Side-chain swaps in a nanobody against a tetratricopeptide repeat protein

The starting design is a nanobody modelled against a helical face of a tetratricopeptide repeat domain-containing protein from Candidatus Nitrosotalea okcheonensis. All structures and binding effects described here come from prediction, and none from measurement.

Target, possibly one domain of the full protein: MRLEQEFIKLNENTVELLSNKGSILAEKYGKISEALVCYNNALEINPDYVNALIGKGSCLATFGETKTAILFYNEALKIDPRNVDALIGKG

Starting nanobody: QVQLQESGGGLVQAGGSLRLSCKASGITVSTKLMTWYRQAPGKERELVALISSDGDTATVDSVKGRFTISRDNVQNTVYLEMNNLKPEDTAVYYCNAFDFDMAEEYWGQGTQVTVSS

Numbering runs sequentially along each chain, without an antibody scheme. The nanobody's CDR3 loop lays Phe98 and Phe100 across a target patch formed by Leu17, Asn20, Lys21, Ile24 and Leu25, while its Asn96 and Glu105 make polar contacts with target Lys21. CDR2 lies by target Asn13, Thr14 and Leu18, CDR1 touches Leu17, and the framework meets Asn41, Glu44 and Ile45.

Each trial alters, and is compared with, the reference: the best design so far, initially this one.

Trial 1. What happens with valine in place of Thr57 in CDR2 and glutamine in place of Phe98 in CDR3? Result: Computed binding falls sharply. In the reference, Thr57 only grazes target Thr14, whereas Phe98 rests on Lys21, Ile24 and Leu25. The model cannot place the variant reliably. Trading a broad nonpolar ring for an amide is the likelier cause, though the swaps are not separated.

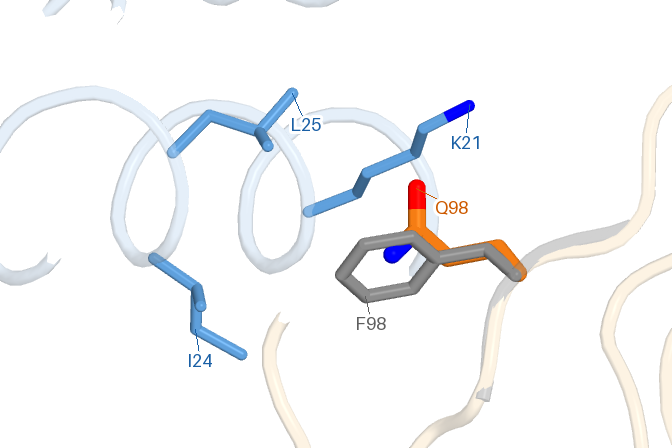
Glutamine (orange) in place of Phe98 (gray), laid onto the earlier pose, with target Lys21, Ile24 and Leu25 in blue. The close-ups each come from a single predicted structure, whose polar contacts are dashed; some don't hold up in repeat predictions, and the text doesn't count them.

Trial 2. How does serine in place of Leu50 in CDR2 fare? Result: It ranks lower. Leucine packs against target Thr14 and Leu18, which the small, polar serine scarcely reaches. The lost nonpolar contact probably outweighs a new hydrogen bond from the backbone of nanobody Ala103 to target Tyr29.

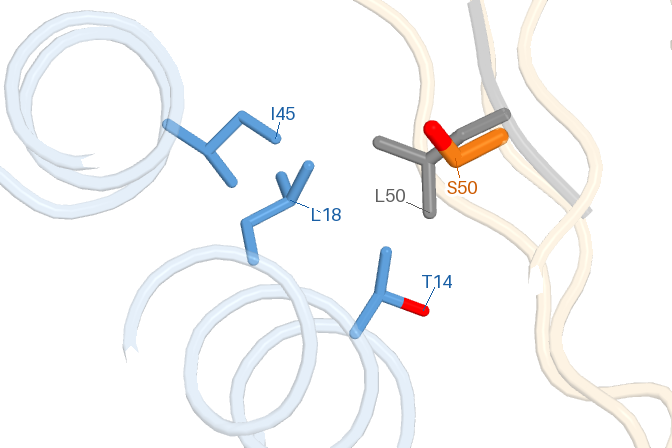
Serine in place of Leu50, with target Thr14, Leu18 and Ile45.

Trial 3. What does serine in place of Phe100 in CDR3 do? Result: The predicted loss is large. Phenylalanine spans target Leu17, Asn20, Lys21 and Ile24, and with serine no dependable pose emerges. This swap stands alone, so it suggests that covering the patch takes a sizeable nonpolar side chain.

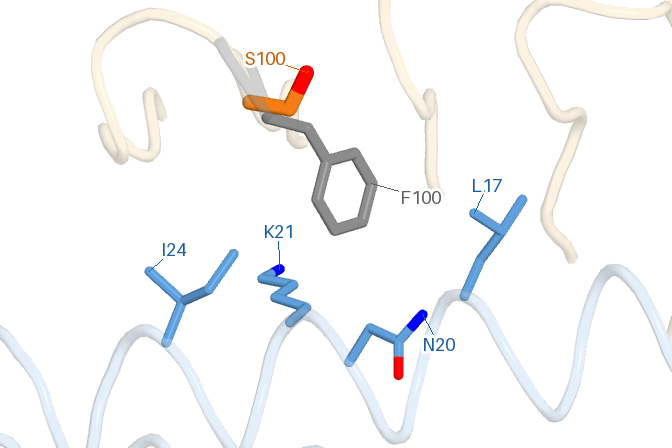
Serine in place of Phe100, laid onto the earlier pose, with target Leu17, Asn20, Lys21 and Ile24.

Trial 4. What about glycine in place of Phe98 together with tyrosine in place of Phe100? Result: The variant is far less likely to bind, by the model. Both original rings contact target Lys21 and Ile24, and the new complex has no clear arrangement. Glycine removes one ring and tyrosine adds a hydroxyl to the other; either could be responsible.

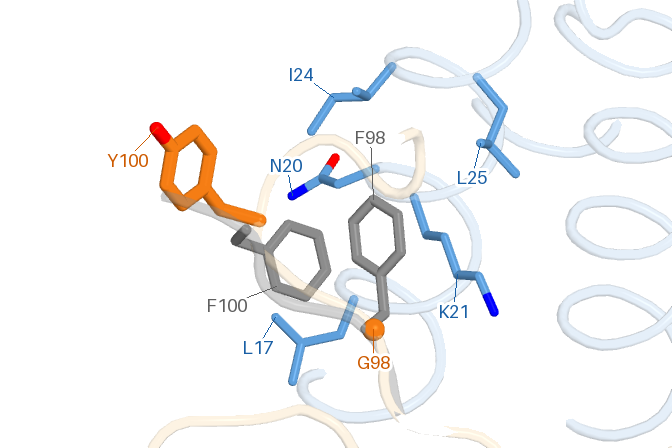
Glycine and tyrosine in place of Phe98 and Phe100, laid onto the earlier pose, with target Leu17, Asn20, Lys21, Ile24 and Leu25.

Trial 5. How does the model treat glutamate in place of Asp56 in CDR2, with proline in place of Phe100? Result: Computed binding goes down steeply. The reference's Asp56 touches target Leu10 and hydrogen-bonds to Asn13, but the variant's position is too uncertain to read contacts from. Proline both removes the aromatic ring and constrains CDR3, making it the main suspect after trial 3.

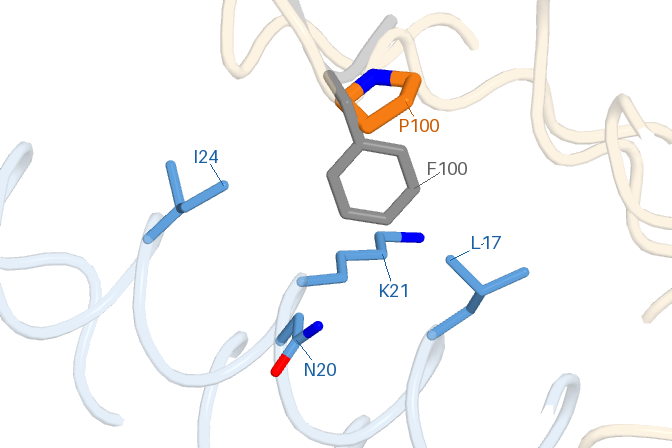
Proline in place of Phe100, laid onto the earlier pose, with target Leu17, Asn20, Lys21 and Ile24.

Trial 6. What follows from proline in place of Leu50 and lysine in place of Thr57? Result: Computed binding goes up, and this variant becomes the reference. Pro50 keeps contact with target Thr14 and exchanges Leu18 for Ile45, while nanobody Leu33 in CDR1 picks up Leu18. Lys57, like the threonine, only brushes Thr14. Nanobody Ala58 leaves Thr14, and Asp56 shifts its hydrogen bond to the backbone of target Asn13.

Unlike serine, proline maintains nonpolar packing here, which may explain the difference, but neither swap can claim the gain alone.

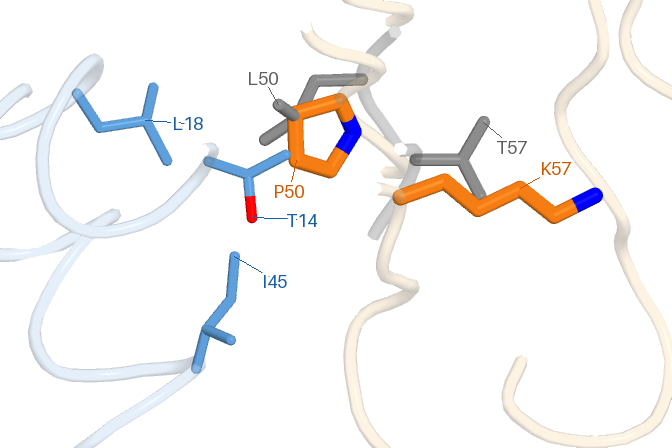
Proline and lysine in place of Leu50 and Thr57, with target Thr14, Leu18 and Ile45.

Trial 7. Where does valine in place of Asp54 in CDR2, with tyrosine in place of Phe98, leave the design? Result: It ranks much lower. In the reference, Asp54 hydrogen-bonds to target Asn13 and Phe98 lies on Lys21 and Ile24; the variant has no trustworthy pose. Valine's side chain cannot make that bond, and tyrosine's hydroxyl may fit poorly, so the cause stays open.

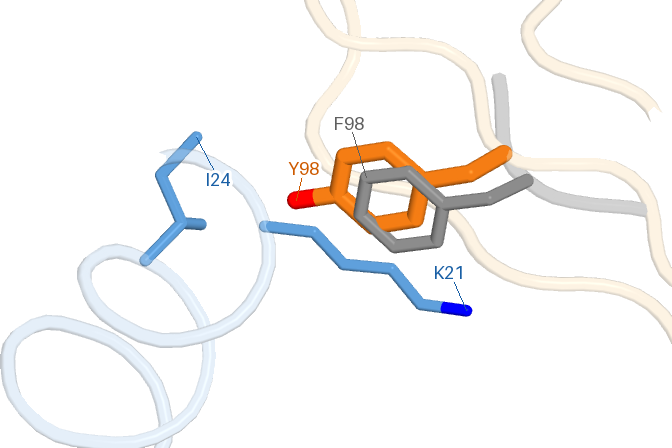
Tyrosine in place of Phe98, with target Lys21 and Ile24.

Trial 8. What comes of glutamate in place of Asp56 and threonine in place of Asn96 in CDR3? Result: Computed binding stays about level, and the reference is retained. Glutamate keeps aspartate's hydrogen bonds to target Thr14 and its backbone, though not the one to the Asn13 backbone. Thr96 gives up the hydrogen bond to target Lys21, and nanobody Phe98 slips off Ile24. A longer acid seems tolerable at 56, which again points to proline in trial 5.

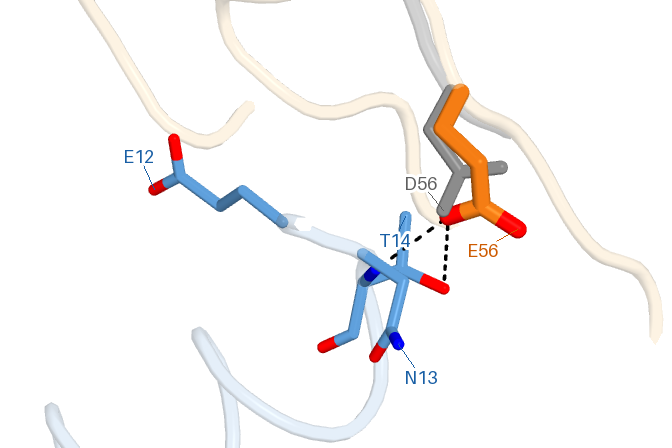
Glutamate in place of Asp56, with target Glu12, Asn13 and Thr14.

Trial 9. What is the effect of glycine in place of Ser52 in CDR2 and arginine in place of Glu105 in CDR3? Result: A large predicted loss follows. Ser52 hydrogen-bonds to target Asn13 and Glu105 forms a salt bridge with Lys21, whereas the variant finds no convincing placement. Arginine would put a positive charge near that lysine, a plausible penalty, although losing serine's hydroxyl may also matter.

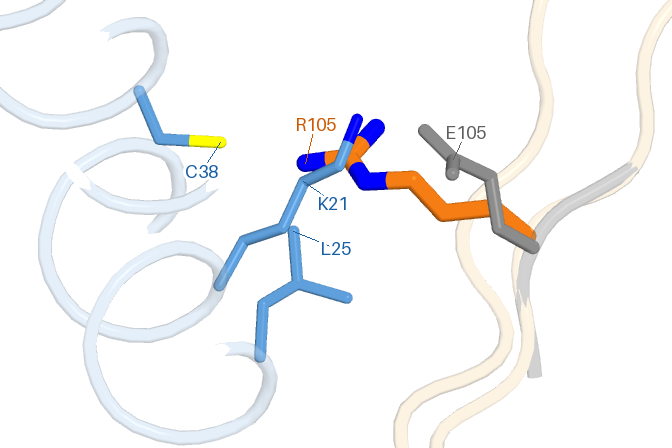
Arginine in place of Glu105, laid onto the earlier pose, with target Lys21, Leu25 and Cys38.

Trial 10. How do leucine in place of Ser52 and asparagine in place of Ala58, both in CDR2, compare with the reference? Result: Together they rank far lower. Leucine cannot reproduce serine's hydrogen bond to target Asn13, and asparagine brings a polar group to where alanine meets Ile45. Both look like chemical mismatches, but without a credible pose this remains inference.

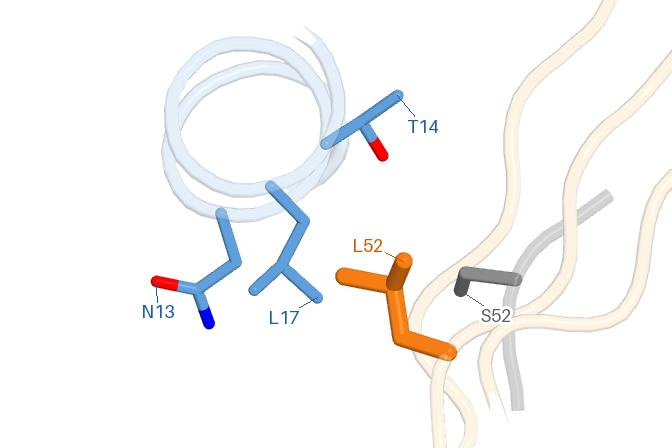
Leucine in place of Ser52, with target Asn13, Thr14 and Leu17.

Trial 11. What does tyrosine in place of Asp56 change? Result: The design is less likely to bind, by the model. Tyrosine leans on target Leu10 and Asn13 but makes none of aspartate's hydrogen bonds to Thr14 and the Asn13–Thr14 backbone. Packing apparently does not replace those polar links.

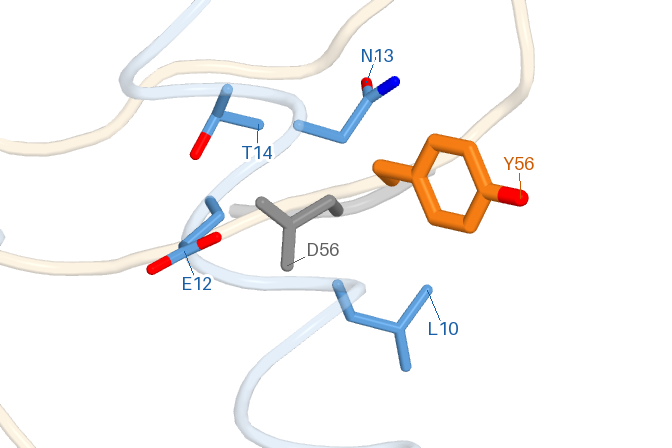
Tyrosine in place of Asp56, with target Leu10, Glu12, Asn13 and Thr14.

Trial 12. What happens with asparagine in place of both Ser52 and Asp56? Result: Computed binding drops a long way. Asn52 touches target Leu17 instead of bonding to Asn13, and Asn56 sits against Leu10 and Asn13 without the bonds to Thr14. Asparagine is nearly aspartate's shape, so the charge may matter, though the swap at 52 clouds the comparison.

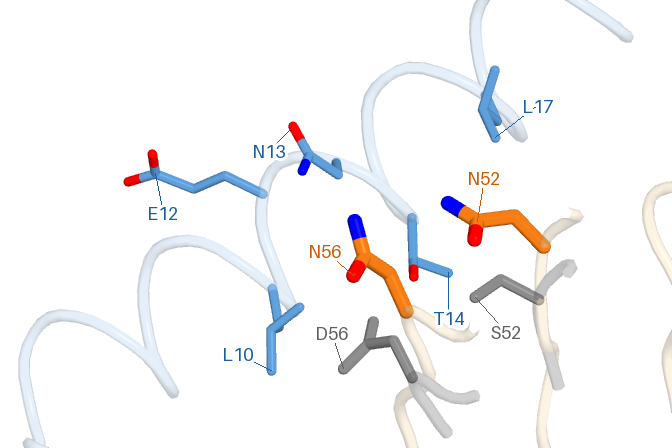
Asparagines in place of Ser52 and Asp56, with target Leu10, Glu12, Asn13, Thr14 and Leu17.

Trial 13. How does CDR3 respond to methionine in place of Phe98 and glycine in place of Ala103? Result: The predicted loss is severe. In the reference, Phe98 covers target Lys21 and Ile24, and Ala103 meets Tyr29 through packing and a backbone hydrogen bond. The variant's pose is unresolved. Methionine lacks the flat ring and glycine may loosen the loop; their shares are unknown.

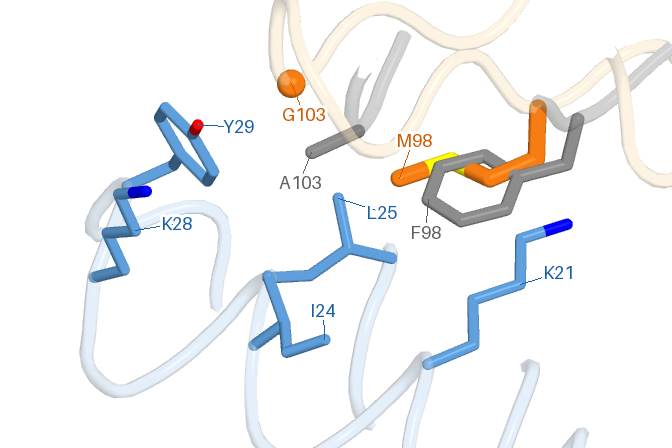
Methionine and glycine in place of Phe98 and Ala103, with target Lys21, Ile24, Leu25, Lys28 and Tyr29.

Trial 14. What does aspartate in place of Asn96 bring? Result: It gives a predicted gain and is carried forward in the new reference. The hydrogen bond to target Lys21 becomes a salt bridge, alongside the one from nanobody Glu105. Shape hardly changes and the swap stands alone, so the added negative charge is the likely reason.

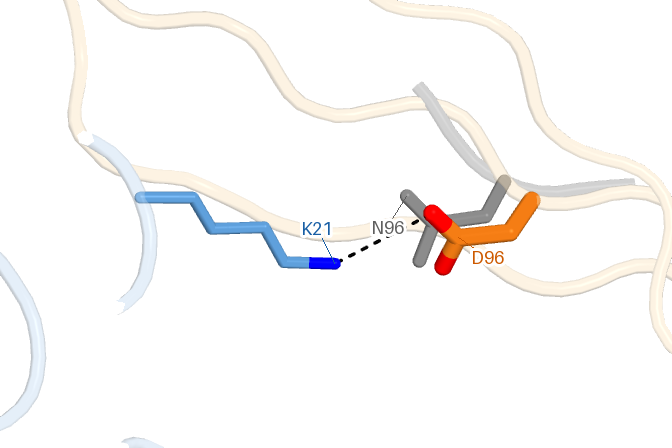
Aspartate in place of Asn96, with target Lys21.

Trial 15. What about glycine in place of Ser52 with valine in place of Phe100? Result: The variant ranks far lower. In this reference Ser52 has only glancing contacts, as does the glycine. Valine holds target Leu17 and Asn20 but loses Lys21 and Ile24, probably because it is too short. New backbone hydrogen bonds from nanobody Ser53 and Asp54 to target Asn13 do not compensate.

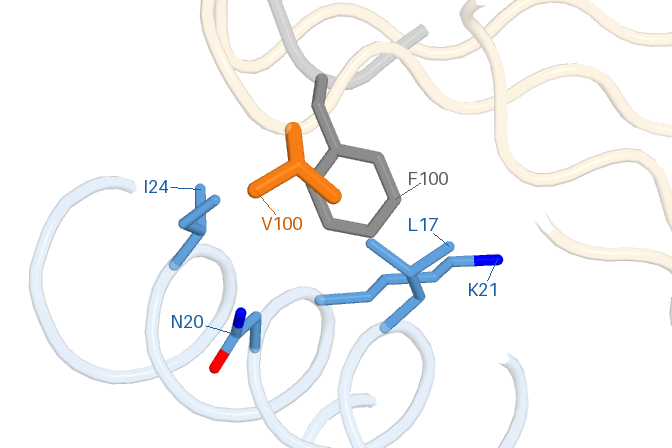
Valine in place of Phe100, with target Leu17, Asn20, Lys21 and Ile24.

Trial 16. How does arginine in place of Asp56 fare? Result: Computed binding goes down heavily. Arginine still touches target Asn13 and bonds to the backbone of Lys9, but both hydrogen bonds to Thr14 disappear. Its side chain is a hydrogen-bond donor, and this spot seems to suit an acidic acceptor.

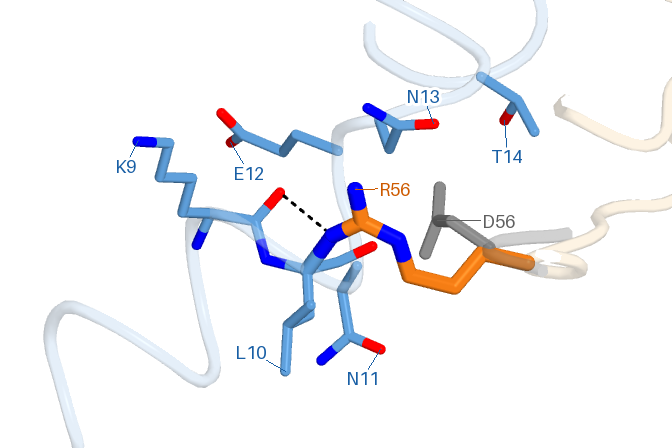
Arginine in place of Asp56, with target Lys9, Leu10, Asn11, Glu12, Asn13 and Thr14.

Trial 17. What results from leucine in place of both Asp54 and Phe100? Result: The design is less likely to bind, by the model. Asp54 has no stable contact in this reference; Leu54 just skims target Asn13, and nanobody Asp56 gains contact with Leu10. Leu100 retains target Leu17, Asn20 and Ile24 but misses Lys21. That partial coverage may explain a milder loss than with valine, though the accompanying swaps differ.

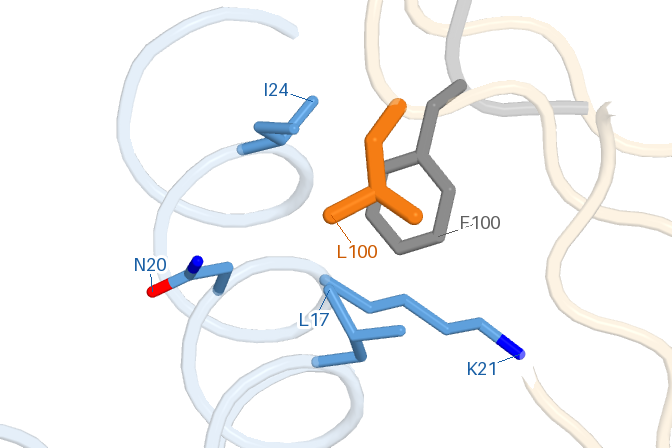
Leucine in place of Phe100, with target Leu17, Asn20, Lys21 and Ile24.

The best design overall comes from trial 14 and carries Pro50, Lys57 and Asp96. It ranks far higher than the start, with a confidently predicted interface.

Final nanobody: QVQLQESGGGLVQAGGSLRLSCKASGITVSTKLMTWYRQAPGKERELVAPISSDGDKATVDSVKGRFTISRDNVQNTVYLEMNNLKPEDTAVYYCDAFDFDMAEEYWGQGTQVTVSS

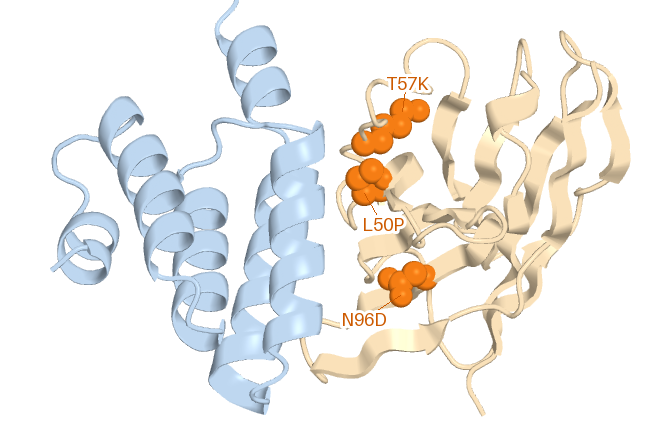
The whole final complex, with the target pale blue, the nanobody pale orange and side chains that differ from the start as orange spheres.

What does this target want from a binder? Around target Lys21, the predictions favor acids at nanobody positions 96 and 105, with phenylalanines at 98 and 100 covering the lysine and nearby Ile24. The evidence is direct for 96 and 100, while 98 and 105 change only in pairs. At target Asn13 and Thr14, they favor an acid at 56 that can hydrogen-bond to Thr14. They also favor nonpolar packing at 50, with proline, accompanied by Lys57, ranking highest. Nanobody Leu33, Leu47, Ala58, Val60 and Ala103 complete the modelled contact surface.

The predictions argue against smaller side chains at 100, serine at 50, and tyrosine or arginine at 56. Less directly, they discourage replacing Phe98 or Ser52, or bringing positive charge toward target Lys21.